Side chains at the interface of a nanobody and a Paracoccus protein

The starting design is a 120-residue nanobody modelled against a transferrin-binding protein-like solute binding protein from Paracoccus sp., possibly a single domain of it.

Target sequence: MACLFVAACGGGGGSSVTPVDPVAPSFNALMAESRAFYGTYAGDGKLSDNLTPQMPVAGNFNYQGTALLWTGDKINNTSLDTPDMDTVVAAGRLSATADIAGNSITGQITDFKSATGQPMVSGSVGVGGTISDNSYIGTPTGQLNIGINRYNVTGGSVIGHFVGDYARGTAGIVAGNLNEGAETFMMTYTGER

Starting nanobody: QVQLQESGGGSVQAGGSLRLSCVASGSTSGIFRVDWYRQAPGKQRELVAGIIGEGVKNYGDFVKGRFTISRDNAKNTVYLQMDSLKPEDTAVYYCAAGGVYSGPGDMDYWGHGTQVTVSS

Computed backbone of the complex, before any changes:
């Protein structure tokens, strides 16, 4: 961009008193990170072809990544191998910790950014579950605010897997009820350590 | 493997009701979703309803509250209750099942279908 910064950039050296904060990614940046995960762990095939073949016996692994949200009738069109990127309502940040020897993974999806033309989304969705081999099963928790509506996550399913060698990545799908089934949602999430 | 068998189809007058059943047998532990699809002659197959995970339900737009999907885990059976039927609902109805990696275009298991005919 040829910059009118020359005149507006007349700022002296302002100082920042804050340490480096994590960059708060835009919706498009989160979508790009999600696509990059699929590029790494699915390649020319499917994510389901790259499940961790042999799990580590121990370790505490911290995963960072993204999540994609669908609501209403849009939940019909998505799966973990082929998320419907064109109808995503909002994207968020995944942070999860796996205790391999303890057979548990616990995560949160937060910091939602809505797609253009979609209502604002905020809240926190708990994901994870009990690990068995390279998979895990749990129940989603938390709350979602969609536009003016405030919802509690009141049940559903989380199913996830570890992907890549040595559980380098994880991916999961959430099917959830809001306010006891008054509304529903699906999410996919992906993360790597 | 999983086998799916539909039943409950038949003929009914417009405004009537039918209840379809889909019984699953075999190794069902990997099933994440069970869907009902329908296909009328000369038309593409379309999603009618799905039940996902621990009972998260969704419906195709044309349903407009007229159909209800439900599950009885003790019988490994998924039901489609169809009320306020219209002639446009005439089709073969298929049950399909899949895991977390399957979507509507790529379901792992399919039943043989059951005919529903709605006369005016």
């Amino acid at each position: 961009m040829a910059c009118l910064f020359v005149a507006a950039c007349g700022g002296g050296g302002g100082s920042s008193v804050t340490p480096v904060d994590p960059v708060a990614p835009s919706f498009n940046a989160l979508m790009a990170e999600s696509r990059a995960f699929y590029g790494t762990y699915a390649g020319d095939g499917k994510l389901s072809d790259n499940l961790t073949p042999q799990m580590p016996v121990a370790g505490n692994f911290n995963y960072q990544g993204t999540a994609l949200l669908w609501t209403g009738d849009k939940i019909n069109n998505t799966s973990l191998d082929t998320p419907d990127m064109d109808t995503v309502v909002a994207a968020g940040r995944l942070s999860a910790t796996a205790d391999i020897a303890g057979n548990s993974i616990t995560g949160q999806i937060t910091d939602f950014k809505s797609a253009t033309g979609q209502p604002m989304v905020s809240g926190s969705v708990g994901v994870g579950g009990t690990i068995s081999d390279n998979s895990y099963i749990g129940t989603p928790t938390g709350q979602l605010n969609i536009g003016i509506n405030r919802y509690n996550v009141t049940g559903g399913s989380v199913i996830g897997h570890f992907v890549g060698d040595y559980a380098r990545g994880t991916a999961g799908i959430v099917a959830g009820n809001l306010n006891e089934g008054a509304e529903t949602f699906m999410m996919t999430y992906t993360g790597e350590r | 493997q999983v086998q799916l068998q539909e039943s409950g189809g038949g003929s009914v007058q417009a405004g009537g009701s039918l209840r379809l059943s889909c019984v699953a047998s075999g190794s069902t532990s990997g099933i994440f979703r069970v869907d009902w699809y329908r296909q009328a002659p000369g038309k593409q197959r379309e999603l009618v309803a799905g039940i996902i995970g621990e009972g998260v339900k969704n419906y195709g737009d044309f349903v407009k509250g007229r159909f209800t999907i439900s599950r009885d885990n003790a019988k490994n059976t998924v039901y489609l209750q169809m009320d306020s039927l219209k002639p446009e609902d005439t089709a073969v109805y298929y049950c399909a099942a899949g895991g977390v990696y399957s979507g509507p275009g790529d379901m792992d298991y399919w039943g043989h279908g059951t005919q529903v005919t709605v006369s005016s």

All complexes here are computed models, and the outcomes drawn from them are predictions rather than measurements. Numbering is sequential along each chain and follows no antibody scheme.

The nanobody rests on the target's strands, with F32 of CDR1 against target I159 and I173, and I52 and V56 of CDR2 against target A175. Binder N58 meets the helical target residues I75 and N76. In CDR3, V100 pairs its backbone with target L80, while Y101 lies among target S48, L80, D81 and H161. Each variant is compared with the parent, meaning the best design so far.

Q: What does Y101D do in CDR3?

A: It gives a predicted loss. Tyrosine contacts target S48, L80, D81 and H161 and hydrogen-bonds to S79 and H161. Aspartate keeps only target D81, a like charge, so lost packing and repulsion probably both contribute.

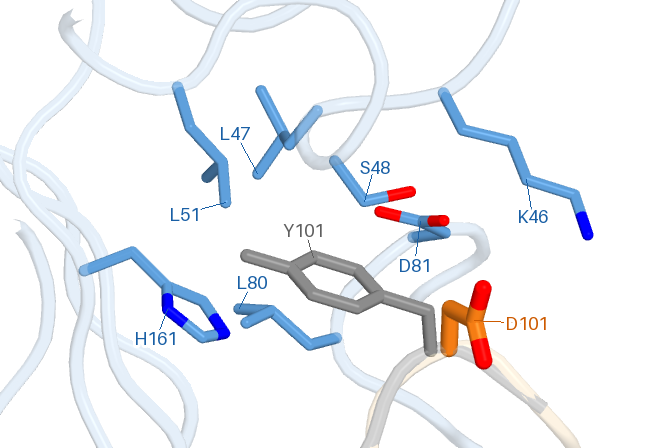
Y101D near target S48, L80, D81 and H161, with the old side chain gray, the new one orange and target residues blue. Each close-up shows one of several predicted models, with close polar atoms joined by dashes; the text follows the consensus of the predictions, so the two can differ.

Q: How does G53S in CDR2 fare?

A: The predicted effect is neutral, and the parent stays. Glycine grazes target S157, and serine also brushes target G156 and A175, while binder E54 loses its backbone hydrogen bond to target S157. These small changes may cancel.

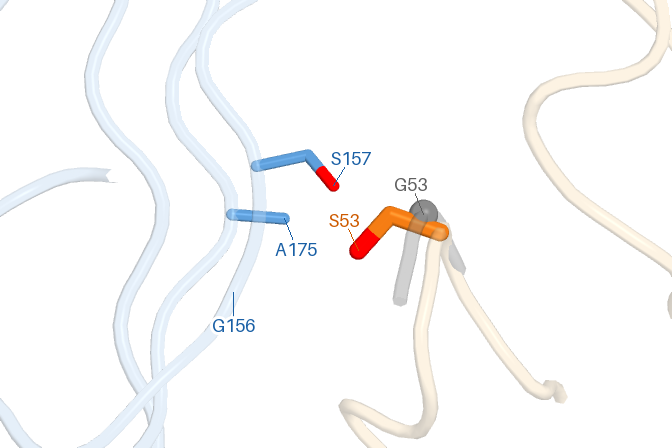
G53S beside target G156, S157 and A175.

Q: What follows from Y101L in CDR3?

A: The variant is inferior by the score. Leucine still lies against target S48, L80 and D81, but loses target H161 and the backbone hydrogen bond to target S79. Hydrophobicity alone seems a poor replacement for the reach of a flat ring.

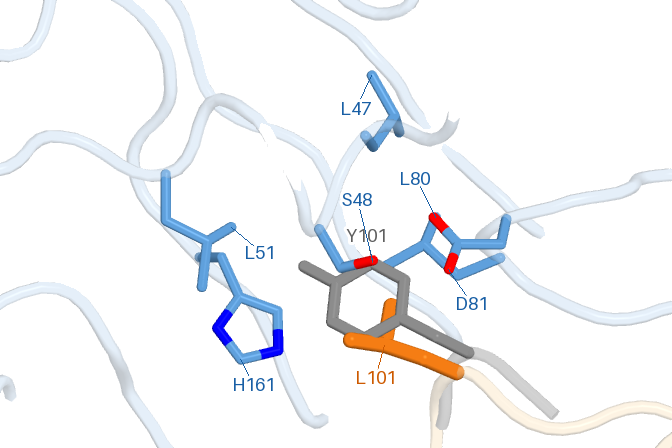
Y101L among target S48, L80, D81 and H161.

Q: What is the effect of F32L in CDR1?

A: It is expected to reduce affinity. Phenylalanine spans target I159 and I173, whereas leucine reaches only I159, probably leaving this hydrophobic strand surface less well covered.

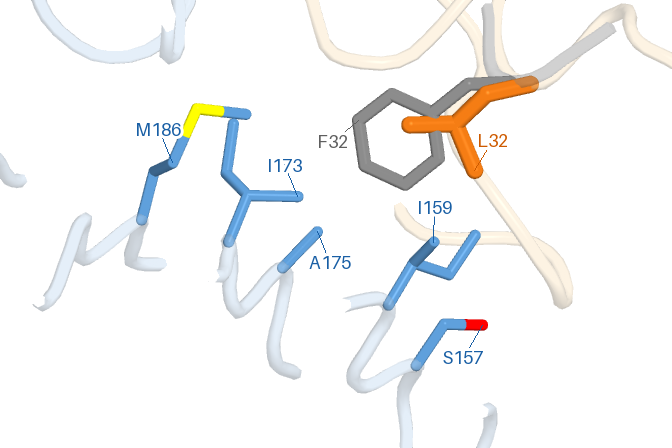
F32L with target I159, I173 and A175.

Q: How does V100E in CDR3 compare with the parent?

A: It brings a predicted gain and is carried forward. Glutamate preserves valine's backbone pairing with target L80 and its packing against target I159 and I173, and adds a hydrogen bond to target H161. Its methylene groups apparently serve the nonpolar patch while its carboxylate finds a polar partner.

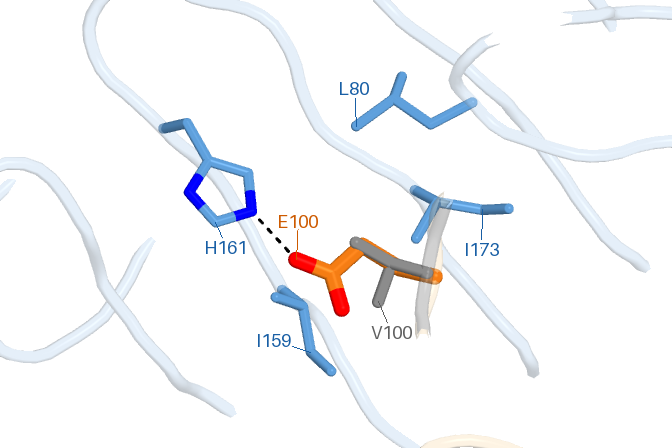
V100E with target L80, I159, H161 and I173.

Q: With E100 in place, what does Y101F do?

A: The predicted effect is positive, and this variant becomes the parent. Removing the hydroxyl costs this residue its hydrogen bond to target H161, but the ring packing and the backbone bond to target S79 survive. Binder R33 also settles against target N76. The hydroxyl may be dispensable because binder E100 already bonds to the histidine.

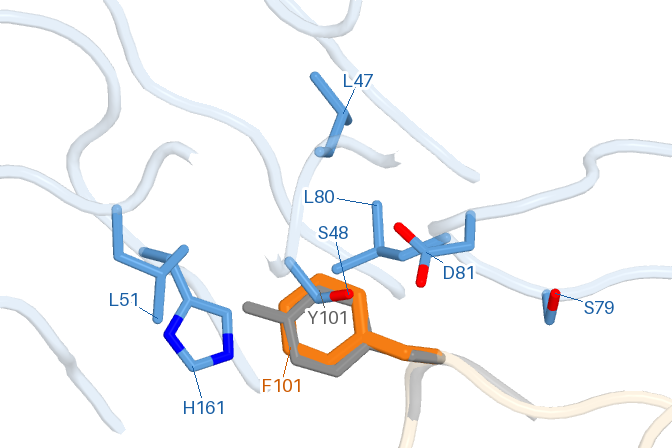
Y101F among target S48, S79, L80, D81 and H161.

Q: What happens when Y59I in CDR2 joins E100L, F101G and S102T in CDR3?

A: The predicted loss is large. Leucine at 100 keeps its nonpolar contacts but gives up the hydrogen bonds to target L80 and H161, and glycine at 101 has no ring to pack. Binder positions 59 and 102 have little contact before or after, while binder R33 lets go of target N76. Damage at 100 and 101 is the likely cause, though no substitution is isolated.

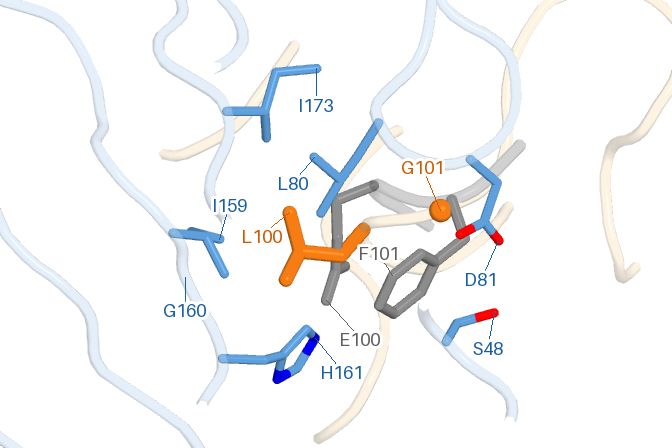
E100L and F101G near target L80, D81, I159 and H161.

Q: How do R33Q, G53S, K57Y and S102Q, spread over all three CDRs, fare together?

A: They are expected to reduce affinity. Glutamine at 33 loses arginine's packing and hydrogen bond with target N76. Serine at 53 bonds to target S157 as binder E54 ceases to, and binder positions 57 and 102 stay peripheral. G53S was neutral in an earlier parent, and R33Q is a plausible but unproven cause.

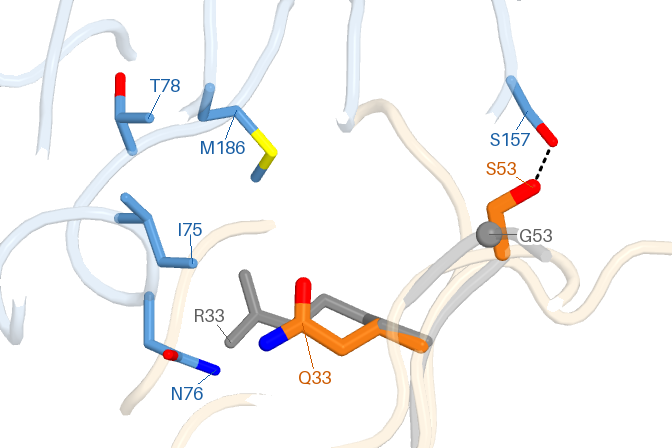
R33Q and G53S with target N76, T78 and S157.

Q: What comes of combining R33K in CDR1, G53E and Y59G in CDR2, and F101E in CDR3?

A: The variant is far inferior by the score. The model cannot place it reliably on the target, so there are no new contacts to interpret. Trading the ring at 101 for an acid near target D81 could contribute, but so could the other substitutions.

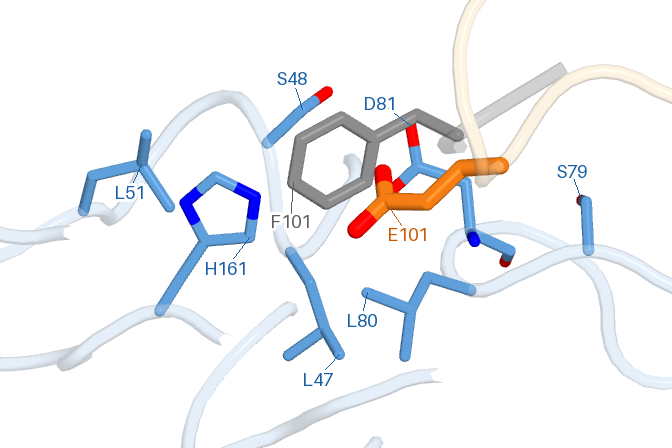
F101E, with the variant laid onto the parent's pose, near target S48, L80, D81 and H161.

Q: What does V56L do in CDR2?

A: Its predicted effect is negative. Leucine touches the same target residues as valine: A175, G176 and T184. Nearby, binder I52 yields its contact with target A175 to binder F32, and binder R33 stops packing against target N76. The extra bulk may disturb its neighbours, although the direct contacts do not explain the result.

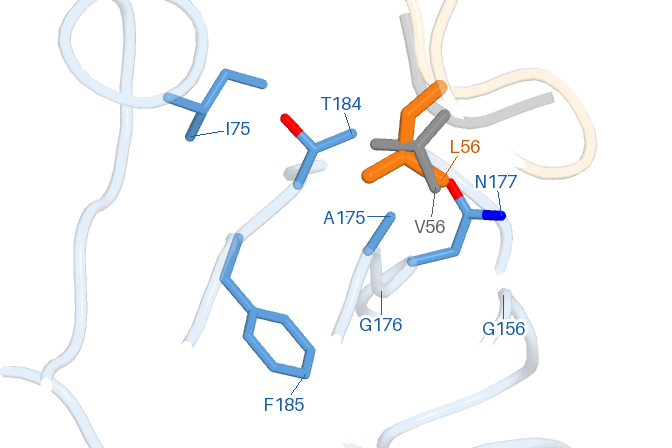
V56L against target A175, G176 and T184.

Q: How does P104S in CDR3 fare?

A: It is about level by the score and is not kept. Proline's packing against target N76 and N77 gives way to a backbone hydrogen bond with N76 and a hydrogen bond to N77. Binder D35 also bonds to target N76. Polar contacts seem to replace packing at roughly equal value.

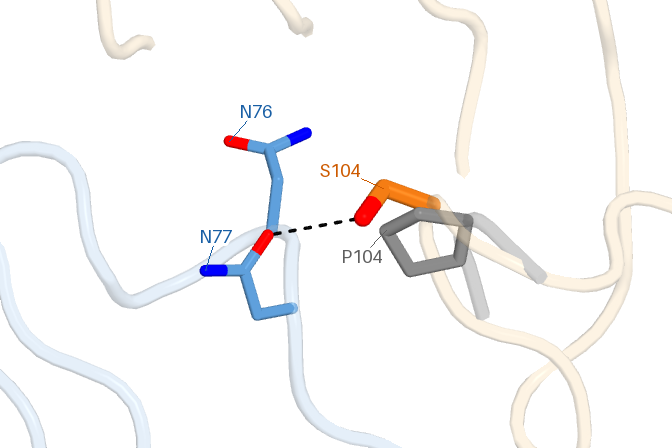
P104S beside target N76 and N77.

Q: What does F101E in CDR3 do on its own?

A: It is expected to reduce affinity sharply. Glutamate retains the backbone bond to target S79 and contact with target D81, but loses target S48, L80 and H161. As with aspartate, an acid appears badly suited to a site that accommodates a ring and already contains a carboxylate.

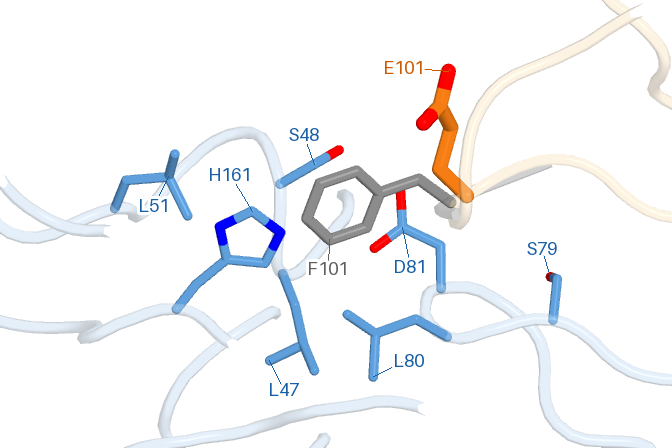
F101E among target S48, S79, L80, D81 and H161.

Q: What is the effect of F32W in CDR1?

A: Predicted affinity is essentially unchanged, so F32 stays. Tryptophan keeps target I159 and I173 and extends to S157, V174 and A175. However, binder R33 loses its hold on target N76, and binder I52 leaves target I75, which may offset the wider coverage.

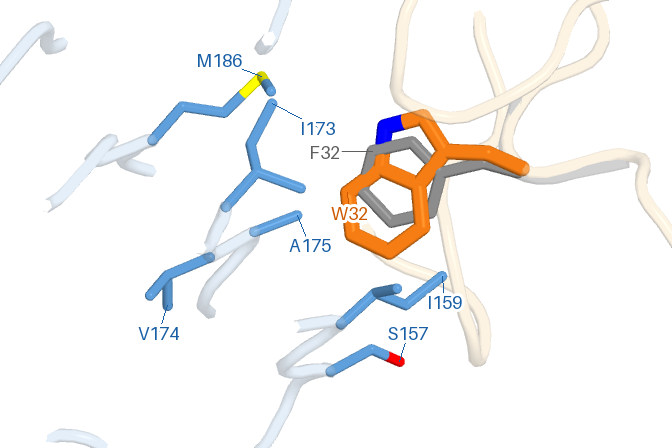
F32W over target S157, I159, I173, V174 and A175.

Q: What follows from S102K in CDR3?

A: There is no clear predicted gain or loss, and the parent stands. Serine only skims target S79, while lysine approaches the like charge of target K46. A flexible side chain at the edge of the interface can probably tolerate that proximity.

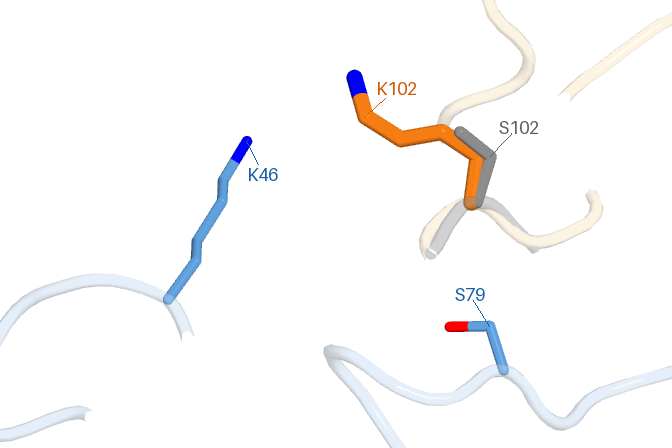
S102K near target K46 and S79.

Q: How does V56A in CDR2 compare with the parent?

A: It is inferior by the score. Alanine keeps target T184 but no longer reaches target A175 and G176, and contacts gained elsewhere apparently do not compensate. Since leucine also gives a predicted loss, this site seems to prefer valine's size and shape.

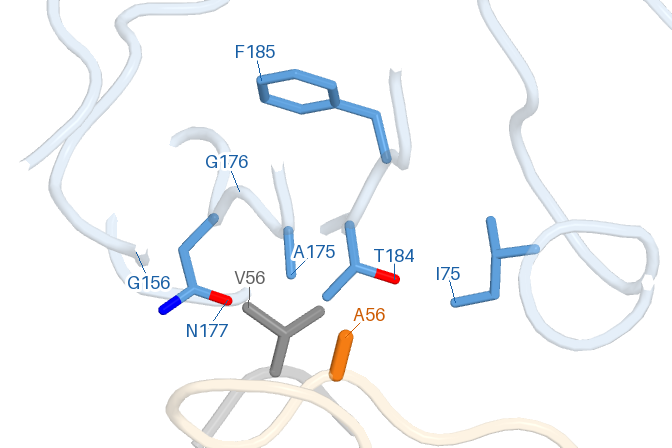
V56A with target A175, G176 and T184.

Q: What happens with V34M in CDR1, K57L in CDR2, and P104R and G105F in CDR3?

A: Together they are expected to enhance affinity, and all four enter the parent. Leucine at 57 makes a backbone hydrogen bond to target T184, which lysine only grazed. Arginine at 104 keeps proline's contact with target N77 and pairs its backbone with target N76. Phenylalanine at 105 also rests on target N77, where glycine had no lasting contact, while binder position 34 stays off the interface.

Elsewhere, binder D35 and D106 gain hydrogen bonds to target N76 and T82, respectively, though binder R33 and N58 lose packing against target N76. No single substitution can take the credit. The neutral P104S formed the same new bonds to target N76, so those alone probably do not explain the gain.

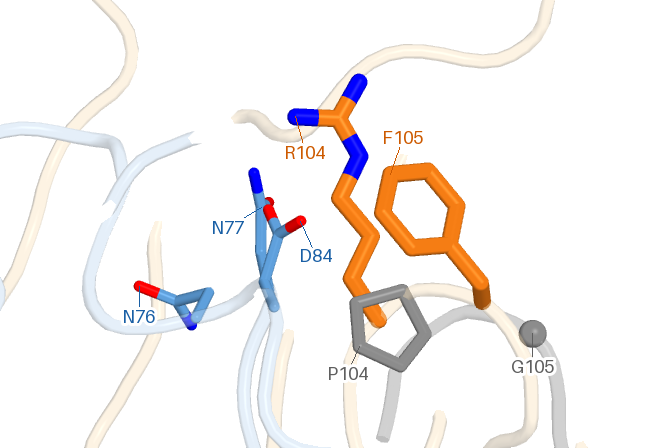
P104R and G105F near target N76, N77 and D84.

Q: What does N58D do in CDR2?

A: The result is a predicted loss. Asparagine hydrogen-bonds to target N76 and the backbone of target G72, whereas aspartate retains only the packing against target I75. Binder F105 and D106 also lose their contacts with target N77 and T82. The site probably needs the amide's hydrogen-bond donor, which a carboxylate lacks.

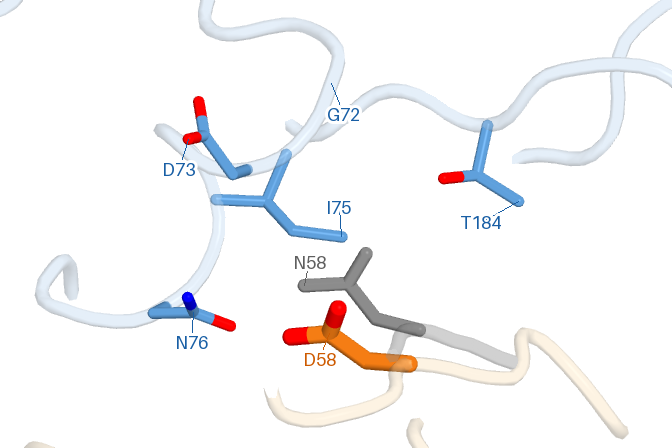
N58D beside target G72, D73, I75 and N76.

The best design overall carries V34M, K57L, V100E, Y101F, P104R and G105F. It is far superior to the start by the score, and its interface is modelled with confidence.

Final nanobody: QVQLQESGGGSVQAGGSLRLSCVASGSTSGIFRMDWYRQAPGKQRELVAGIIGEGVLNYGDFVKGRFTISRDNAKNTVYLQMDSLKPEDTAVYYCAAGGEFSGRFDMDYWGHGTQVTVSS

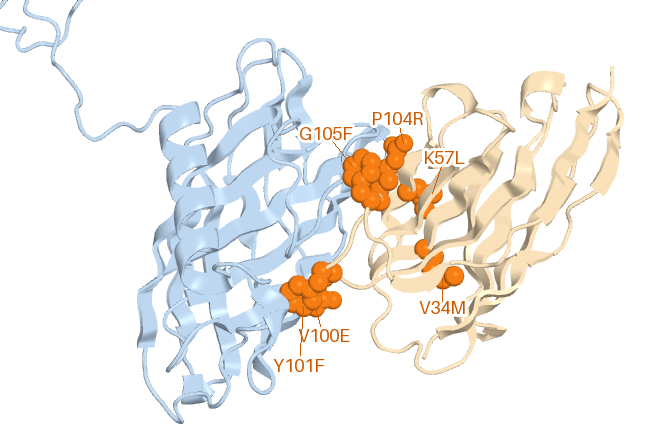
The whole final complex, with the target pale blue, the binder pale orange and side chains that differ from the start as orange spheres.

The predictions favor a binder anchored by CDR3. Position 101 wants an aromatic ring among target S48, L80, D81 and H161, with phenylalanine preferred when glutamate at 100 bonds to that histidine. Over the target's strands, they favor an aromatic residue at binder position 32 and valine at 56. Around target N76 and N77, they favor asparagine at 58 and, on evidence from combined substitutions only, arginine at 33 and the set that includes binder R104 and F105.

Binder positions 53, 102 and 104 tolerate the single substitutions tried. The changes to avoid, by these predictions, are an acid at 101 or 58, leucine in place of the ring at 32 or 101, and a larger or smaller side chain at 56.